User: The target is a DAGKc domain-containing protein from Sphingomonas sp.: MSKVQRVALLSNPQSAGSIAELPRIRAFCAEHPHVFHYEVEEAGQVGAAMRSIARIRPALLAINGGKTTVEAALTELARLSPVLPPVAVIADGKVDALRRLLERAA

The starting nanobody, numbered sequentially, is: EVQLAESGGGLVEPGGSLRLSCAASGRVLGITLVGWGRQAPGKQRELVATIINDDMIFYVDSVKGRFTISRDNAKNTVYLQMNSLKPEDTAVYYCNANYRNISGRWEVSWGQGTQVTVSS

Computed backbone of the complex, before any changes:
């Protein structure tokens, strides 16, 4: 198995600012093929997205979304597996926050 | 890796309170989540309370209003204040941390657990 860690990124931006930032997030993910980007349009879609994310067994789950999105994601992960991946939340949906999160890897 | 040591468990009557502590040690590049899970006999481990990115706090519905998670960064310690305890809170409580280790890999560490028993 490759040593490159798979990262799952769940995006459900709710604010105008985080929605406007989404194209930059998509461009970042296109340039980083180990980052698997899952976009949803509303909280009701989070469960299905989390089931898909669990199947890839990511080394990190990054969440681009607010408290409701994070709560829904963690609730679904707990139902799917007793072993959760590490979780981080992208501040304000900013691509710079995502970049900093991933660039600290050695 | 992060080493986690829980304390504060015990036997308590319904309606009582306990405060769990979790001391963290080890060198890391950064911690993204600290929290508490629990596992009752015959059940899967469930998340109870978490702090994400230093300021986002989540509780499962069954403990909202009764449990409070907090931390003291100077002591590298996470707390779980458990009030109004019920028999269904009986479980082994585990502290956990999500972090990036010194080689840059993302990891989850769990402690060995502390038993909480709520019984008459």
């Amino acid at each position: 198995m490759s040593k490159v860690q798979r990262v799952a990124l769940l995006s459900n931006p709710q604010s105008a600012g985080s929605i406007a930032e989404l194209p930059r997030i998509r461009a970042f993910c296109a340039e980083h093929p180990h980052v698997f980007h899952y976009e949803v349009e509303e909280a009701g879609q989070v469960g299905a997205a989390m089931r898909s994310i669990a199947r890839i067994r990511p080394a990190l789950l990054a969440i681009n979304g607010g408290k409701t999105t994070v709560e829904a994601a963690l609730t679904e992960l707990a139902r799917l597996s007793p072993v959760l991946p590490p979780v981080a939340v992208i501040a304000d949906g900013k691509v710079d926050a995502l970049r900093r999160l991933l660039e600290r890897a050695a | 890796e992060v080493q986690l040591a829980e304390s504060g468990g015990g036997l308590v009557e319904p309606g009582g309170s306990l405060r769990l502590s979790c001391a963290a040690s080890g060198r890391v590049l950064g911690i993204t989540l600290v929290g508490w899970g629990r596992q009752a006999p015959g059940k899967q481990r469930e998340l109870v309370a978490t702090i994400i990115n230093d300021d986002m706090i989540f509780y499962v519905d069954s403990v909202k209003g009764r449990f409070t998670i907090s931390r003291d960064n100077a002591k590298n310690t996470v707390y779980l204040q458990m009030n109004s305890l019920k028999p269904e809170d009986t479980a082994v409580y585990y502290c956990n941390a999500n972090y990036r280790n010194i080689s840059g890999r993302w990891e989850v560490s769990w402690g060995q657990g502390t038993q909480v028993t709520v019984s008459s």

Model: All structures here are modeled, so every binding effect is a prediction, not a measurement.

User: The first design puts glycine in place of Asp55, threonine in place of Met56 and leucine in place of Arg100. Asp55 has no steady contact, Met56 touches target Val70, and Arg100 meets target Arg104 and hydrogen-bonds to Leu101's backbone. What happens?

Model: Predicted binding is stronger, and this becomes the template. Gly55 and Thr56 make no steady contact, while Leu100 lies against target Arg104 and Ala105. Removing a positive charge beside Arg104 may help, but the edits share the credit.

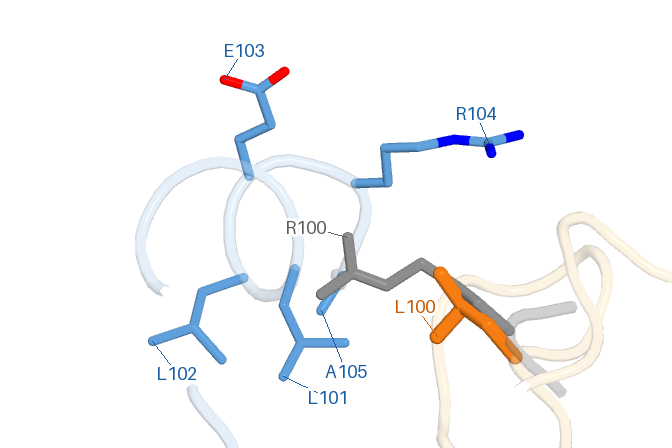
Leucine in place of Arg100 near target Leu101, Arg104 and Ala105, with old side chains gray, new ones orange and the target blue. In every panel, a dashed line is a polar contact in that particular model; the text goes by what most predictions agree on, which may be fewer bonds.

User: What about alanine in place of Asn98, which rests on target Pro86 from CDR3?

Model: The predicted effect is positive, so Ala98 joins the template. It keeps that contact, and the pose shifts, bringing binder Leu33 against target Val87 and binder Leu47 against target Leu84. A small nonpolar group probably fits the proline better.

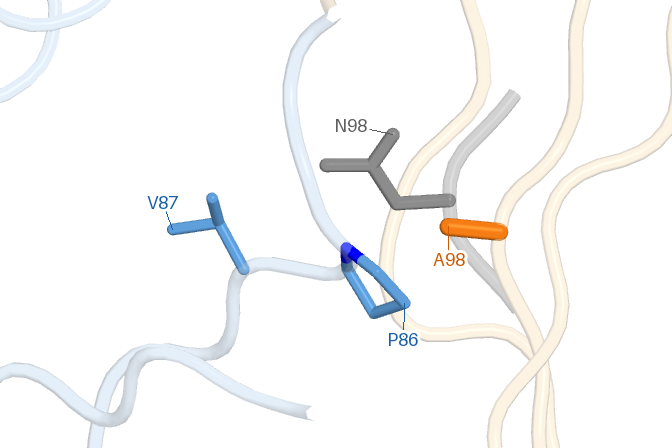
Alanine in place of Asn98, beside target Pro86 and Val87.

User: Next come tryptophan in place of Thr32 and leucine in place of Gly104. Thr32, in CDR1, touches target Ala88 and hydrogen-bonds to Val87's backbone; Gly104 shares a backbone bond with target Ala106.

Model: The pair is predicted to be very damaging. Both bonds disappear, Trp32 meets target Leu101, and Leu104 only grazes target Arg104. Losing the bond to the target's strand is one plausible cause.

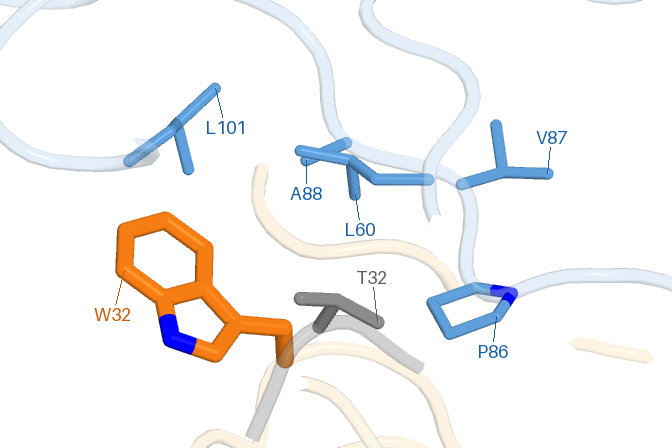
Tryptophan in place of Thr32, near target Val87, Ala88 and Leu101.

User: And arginine in place of Trp106, with threonine in place of Glu107? Trp106 contacts target Gln5, Ala59, Leu60, Pro86 and Leu101, while Glu107 brushes Pro86.

Model: Predicted binding is far weaker, and the model finds no reliable placement for the nanobody. Arginine probably suits that largely hydrophobic patch poorly, though Thr107 may contribute.

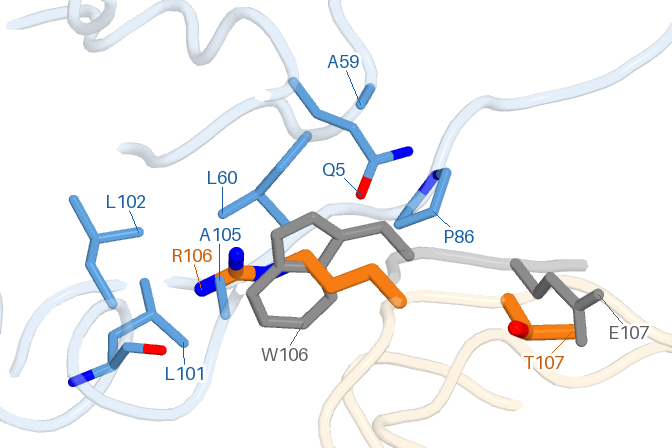
Arginine in place of Trp106 and threonine in place of Glu107, overlaid on the template's pose near target Leu60, Pro86 and Leu101.

User: How does phenylalanine fare in place of Ala98, against target Pro86?

Model: It is predicted to destabilize the complex greatly. The ring reaches target Leu84, Pro85 and Pro86, but binder Arg105 and Trp106 each lose a contact. It seems too bulky here.

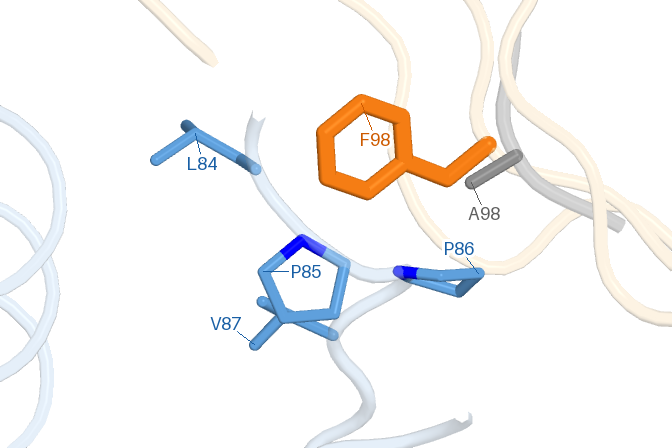
Phenylalanine in place of Ala98, beside target Leu84, Pro85 and Pro86.

User: Consider proline in place of Thr50, which touches target Leu84, and alanine in place of Gly104, backbone-bonded to target Ala106.

Model: The predicted effect is strongly negative. Ala104 keeps its bond, but Pro50 leaves Leu84 and just skims target Leu74. Proline, lacking an amide hydrogen, may disturb the binder's strand, although neither edit is isolated.

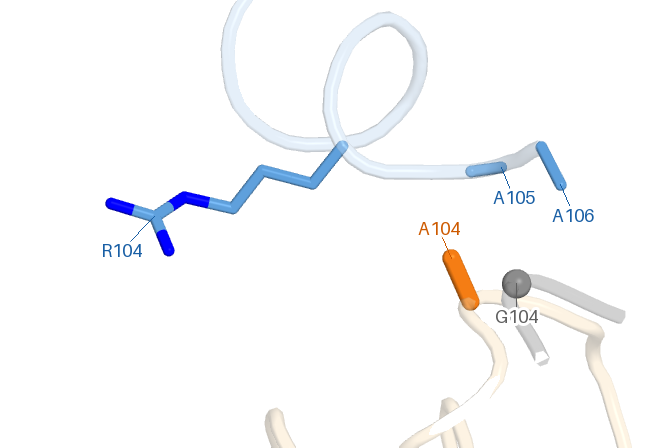
Alanine in place of Gly104, near target Arg104, Ala105 and Ala106.

User: What of leucine in place of Arg105, which lies against target Gln5 and hydrogen-bonds to Lys3's backbone?

Model: It is predicted to be tolerated, leaving the template unchanged. Leucine retains only the Gln5 contact, suggesting that the charge and the bond are dispensable.

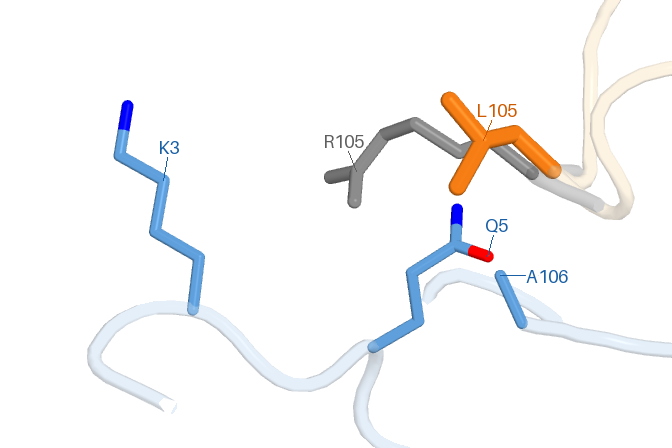
Leucine in place of Arg105, near target Lys3 and Gln5.

User: Now take aspartate in place of Asn53 and tyrosine in place of Leu100. Asn53 touches target Ala88 and hydrogen-bonds to Val89's backbone; Leu100 meets target Arg104 and Ala105.

Model: Predicted binding is much weaker, although Asp53 forms a salt bridge with target Arg104 and Tyr100 bonds to the backbone of Arg104 and Ala105. These may not repay the lost bond to Val89.

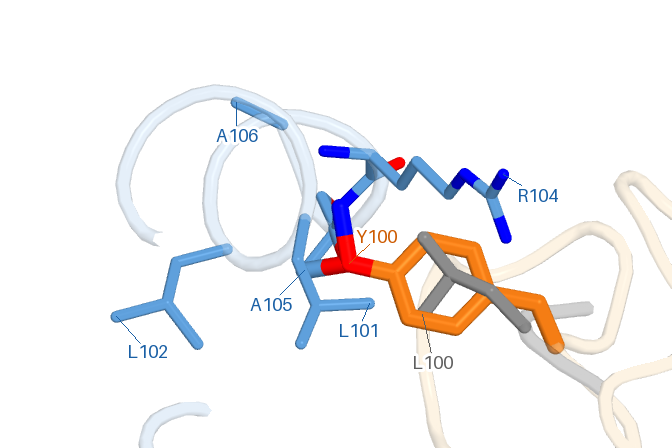
Tyrosine in place of Leu100, beside target Arg104 and Ala105.

User: And valine in place of Ile52, a CDR2 residue against target Leu74, Val87 and Ala88?

Model: The predicted effect is neutral, and the template keeps isoleucine. Valine lightly touches target Val70, Leu74, Val87 and Val89, so a smaller branched hydrophobe apparently suffices.

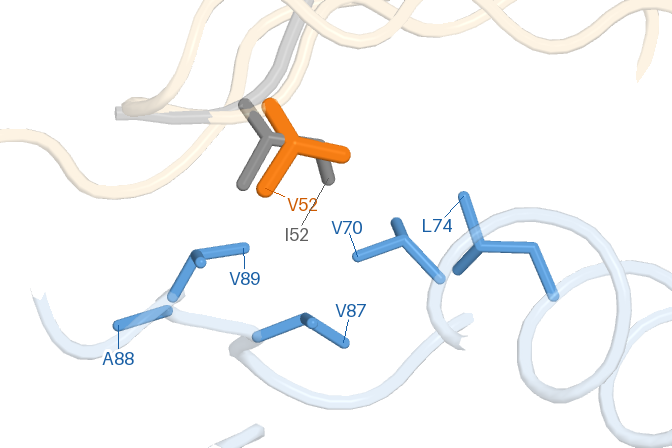
Valine in place of Ile52, among target Val70, Leu74, Val87 and Val89.

User: This design pairs tryptophan in place of Thr32, on target Val87 and Ala88, with tyrosine in place of Ser103, which grazes target Ala106.

Model: It is predicted to be highly damaging. Trp32 again trades the strand for target Leu101, and Tyr103 finds no steady partner. The repetition casts suspicion on tryptophan without isolating it.

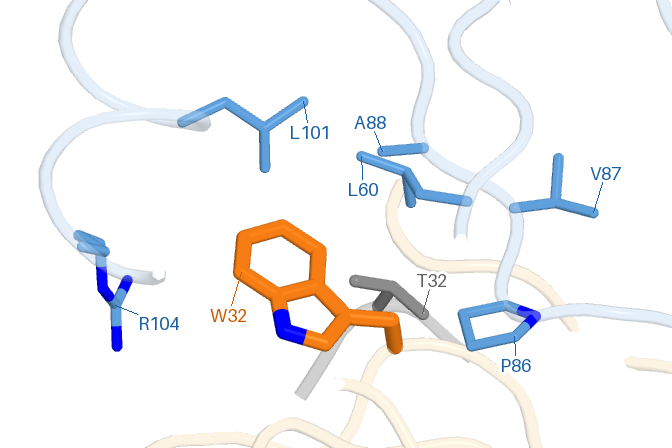
Tryptophan in place of Thr32, near target Pro86, Val87, Ala88 and Leu101.

User: What about threonine in place of Val28 and serine in place of Ile102? Neither old residue steadily touches the target.

Model: Together they are predicted to stabilize the complex, and both enter the template. The new residues make no steady contact either. Elsewhere, binder Gln44 and Leu47 engage target Pro82, while binder Leu100 loses its contacts. Polar groups may suit these loop positions, but the contacts offer no direct explanation.

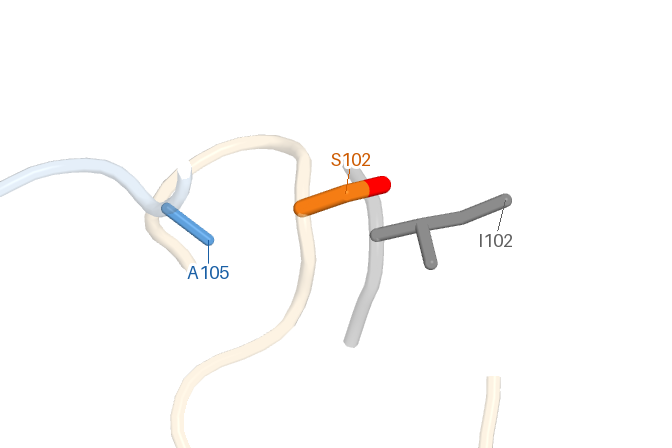
Serine in place of Ile102, with target Ala105.

User: Next are tyrosine in place of Gly55, which skims target Lys67, and asparagine in place of Gly104, which skims target Gln5 and Arg104.

Model: The predicted effect is sharply negative. Tyr55 has no steady contact, Asn104 meets target Ala105, and binder Leu47 loses its backbone bond to target Pro82. Either edit might reshape its loop.

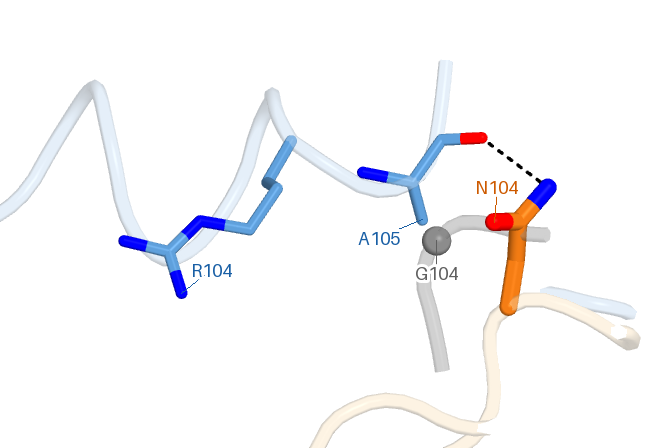
Asparagine in place of Gly104, near target Arg104 and Ala105.

User: How about isoleucine in place of Asp54, against target Val89?

Model: Predicted binding is far weaker. Isoleucine still touches Val89, so the contacts leave this unexplained. Aspartate may support the CDR2 turn.

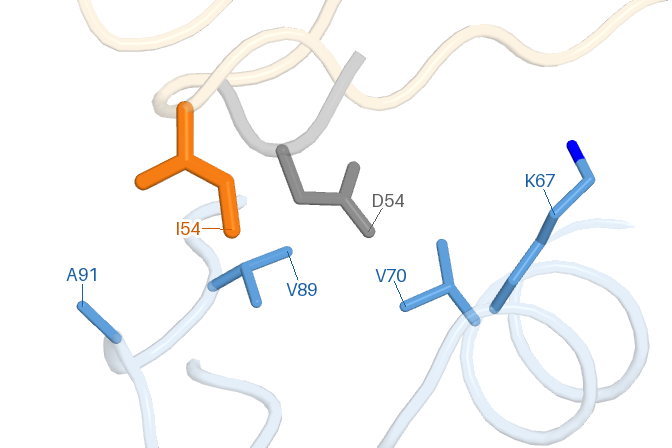
Isoleucine in place of Asp54, near target Val89 and Ala91.

User: Suppose lysine goes in place of both Gly104, lightly touching target Gln5 and Arg104, and Arg105, contacting target Lys3 and Gln5.

Model: The pair is predicted to be tolerated, and the template stands. Lys105 reproduces arginine's contacts and Lys104 brushes target Gln5. Glycine therefore seems optional at binder position 104.

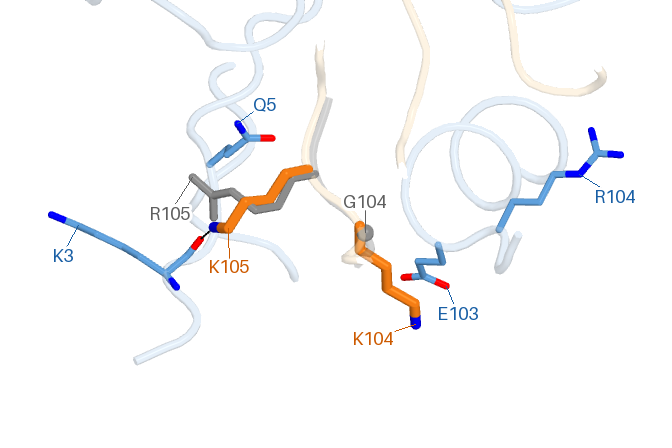
Lysines in place of Gly104 and Arg105, near target Lys3, Gln5 and Arg104.

User: Here we have leucine in place of Ile52, phenylalanine in place of Thr56 and serine in place of Val108. The old residues touch target Leu74 and Val87, Val70, and Pro86, respectively.

Model: They are predicted to destabilize the complex severely. Leu52 keeps both partners and Phe56 spreads over the target helix from Lys67 to Leu74, but Ser108 hardly reaches Pro86. Bulk at the helix or thinner cover on the proline could be responsible.

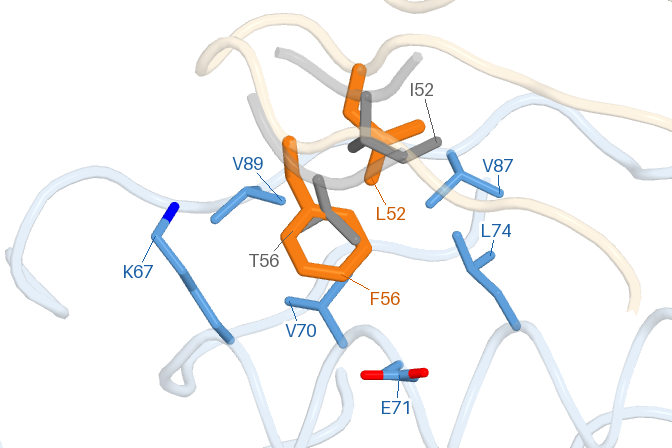
Phenylalanine in place of Thr56 and leucine in place of Ile52, near target Val70, Leu74 and Val87.

User: What does methionine do in place of Trp106, which contacts target Gln5, Leu60 and Pro86, and both touches Leu101 and hydrogen-bonds to its backbone?

Model: Its predicted effect is strongly negative. Methionine keeps the other partners but loses Leu101 entirely. Hydrophobicity alone seems insufficient without tryptophan's broad ring and hydrogen-bond donor.

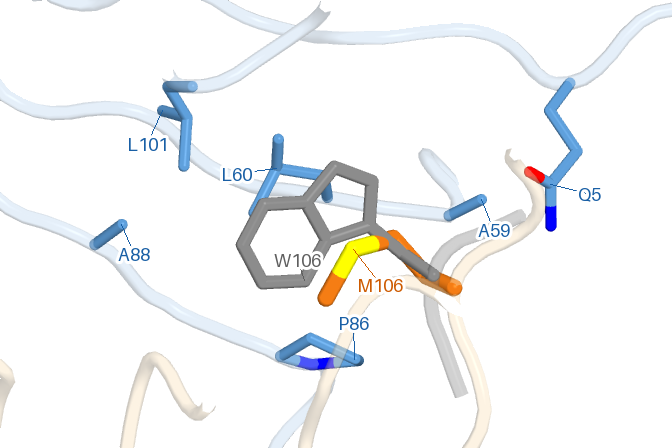
Methionine in place of Trp106, near target Leu60, Pro86 and Leu101.

User: Now for valine in place of Ile52, leucine in place of Asn53 and asparagine in place of Phe58. Ile52 touches target Leu74 and Val87; Asn53, Ala88 and Val89; Phe58, Leu74, Thr75 and Ala78.

Model: Predicted binding is much weaker. Val52 makes only light contacts, Leu53 has no steady ones, and Asn58 touches target Leu74 and bonds to Thr75. Valine alone is tolerated in the earlier template, so losing the amide at 53 or the ring at 58 is the likelier cause.

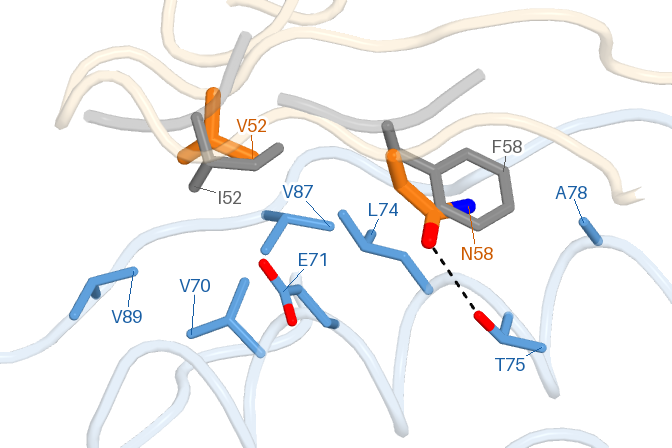
Asparagine in place of Phe58 and valine in place of Ile52, near target Leu74, Thr75 and Val87.

User: And glutamate in place of Asp54, on target Val89, with methionine in place of Thr56, on target Val70?

Model: This is predicted to be very damaging. Met56 reaches target Lys67, Val70 and Val89, while Glu54 loses its contact. Either could be responsible, though isoleucine's result also suggests that position 54 prefers aspartate.

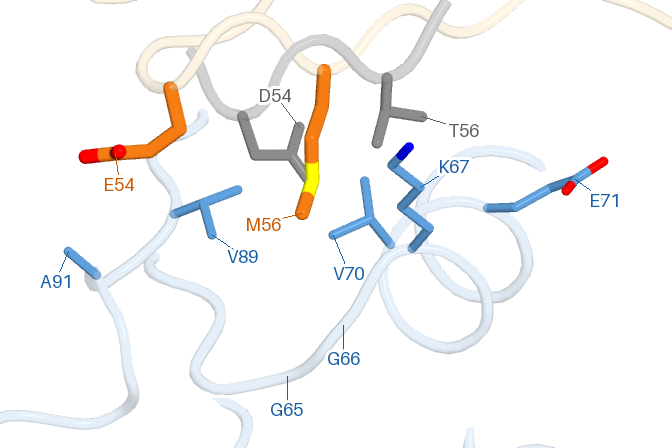
Methionine in place of Thr56 and glutamate in place of Asp54, near target Lys67, Val70 and Val89.

User: Which design is best overall?

Model: The template carrying Thr28, Gly55, Thr56, Ala98, Leu100 and Ser102, with a confidently modeled interface and far stronger predicted binding than the start: EVQLAESGGGLVEPGGSLRLSCAASGRTLGITLVGWGRQAPGKQRELVATIINDGTIFYVDSVKGRFTISRDNAKNTVYLQMNSLKPEDTAVYYCNAAYLNSSGRWEVSWGQGTQVTVSS

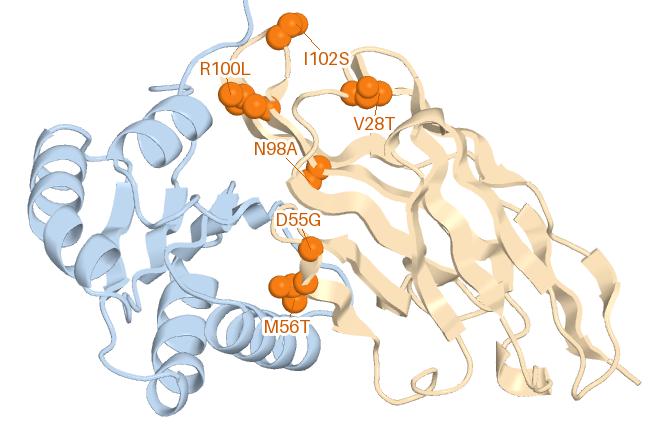
The final complex, with the target pale blue, the binder pale orange and side chains that differ from the start as orange spheres.

User: What does this target want from a binder?

Model: The predictions favor tryptophan at binder position 106, against target Leu60, Pro86 and Leu101, and a small nonpolar residue at 98, against Pro86. They favor aspartate at 54 and a branched hydrophobe at 52, near target Leu74 and Val87. Position 105 accepts arginine, lysine or leucine.

Less certainly, since the evidence comes from combined edits, they favor binder Thr32 and Asn53 bonding to the backbone of the target's Val87 to Val89 strand. The same holds for binder Thr50 on target Leu84, Phe58 on the target helix, Val108 on target Pro86, and small polar residues at binder positions 28, 56 and 102.

They disfavor bulk at 98 and probably at 32, proline at 50 as tested, and extra contacts gained at the expense of the bonds to the target's strand.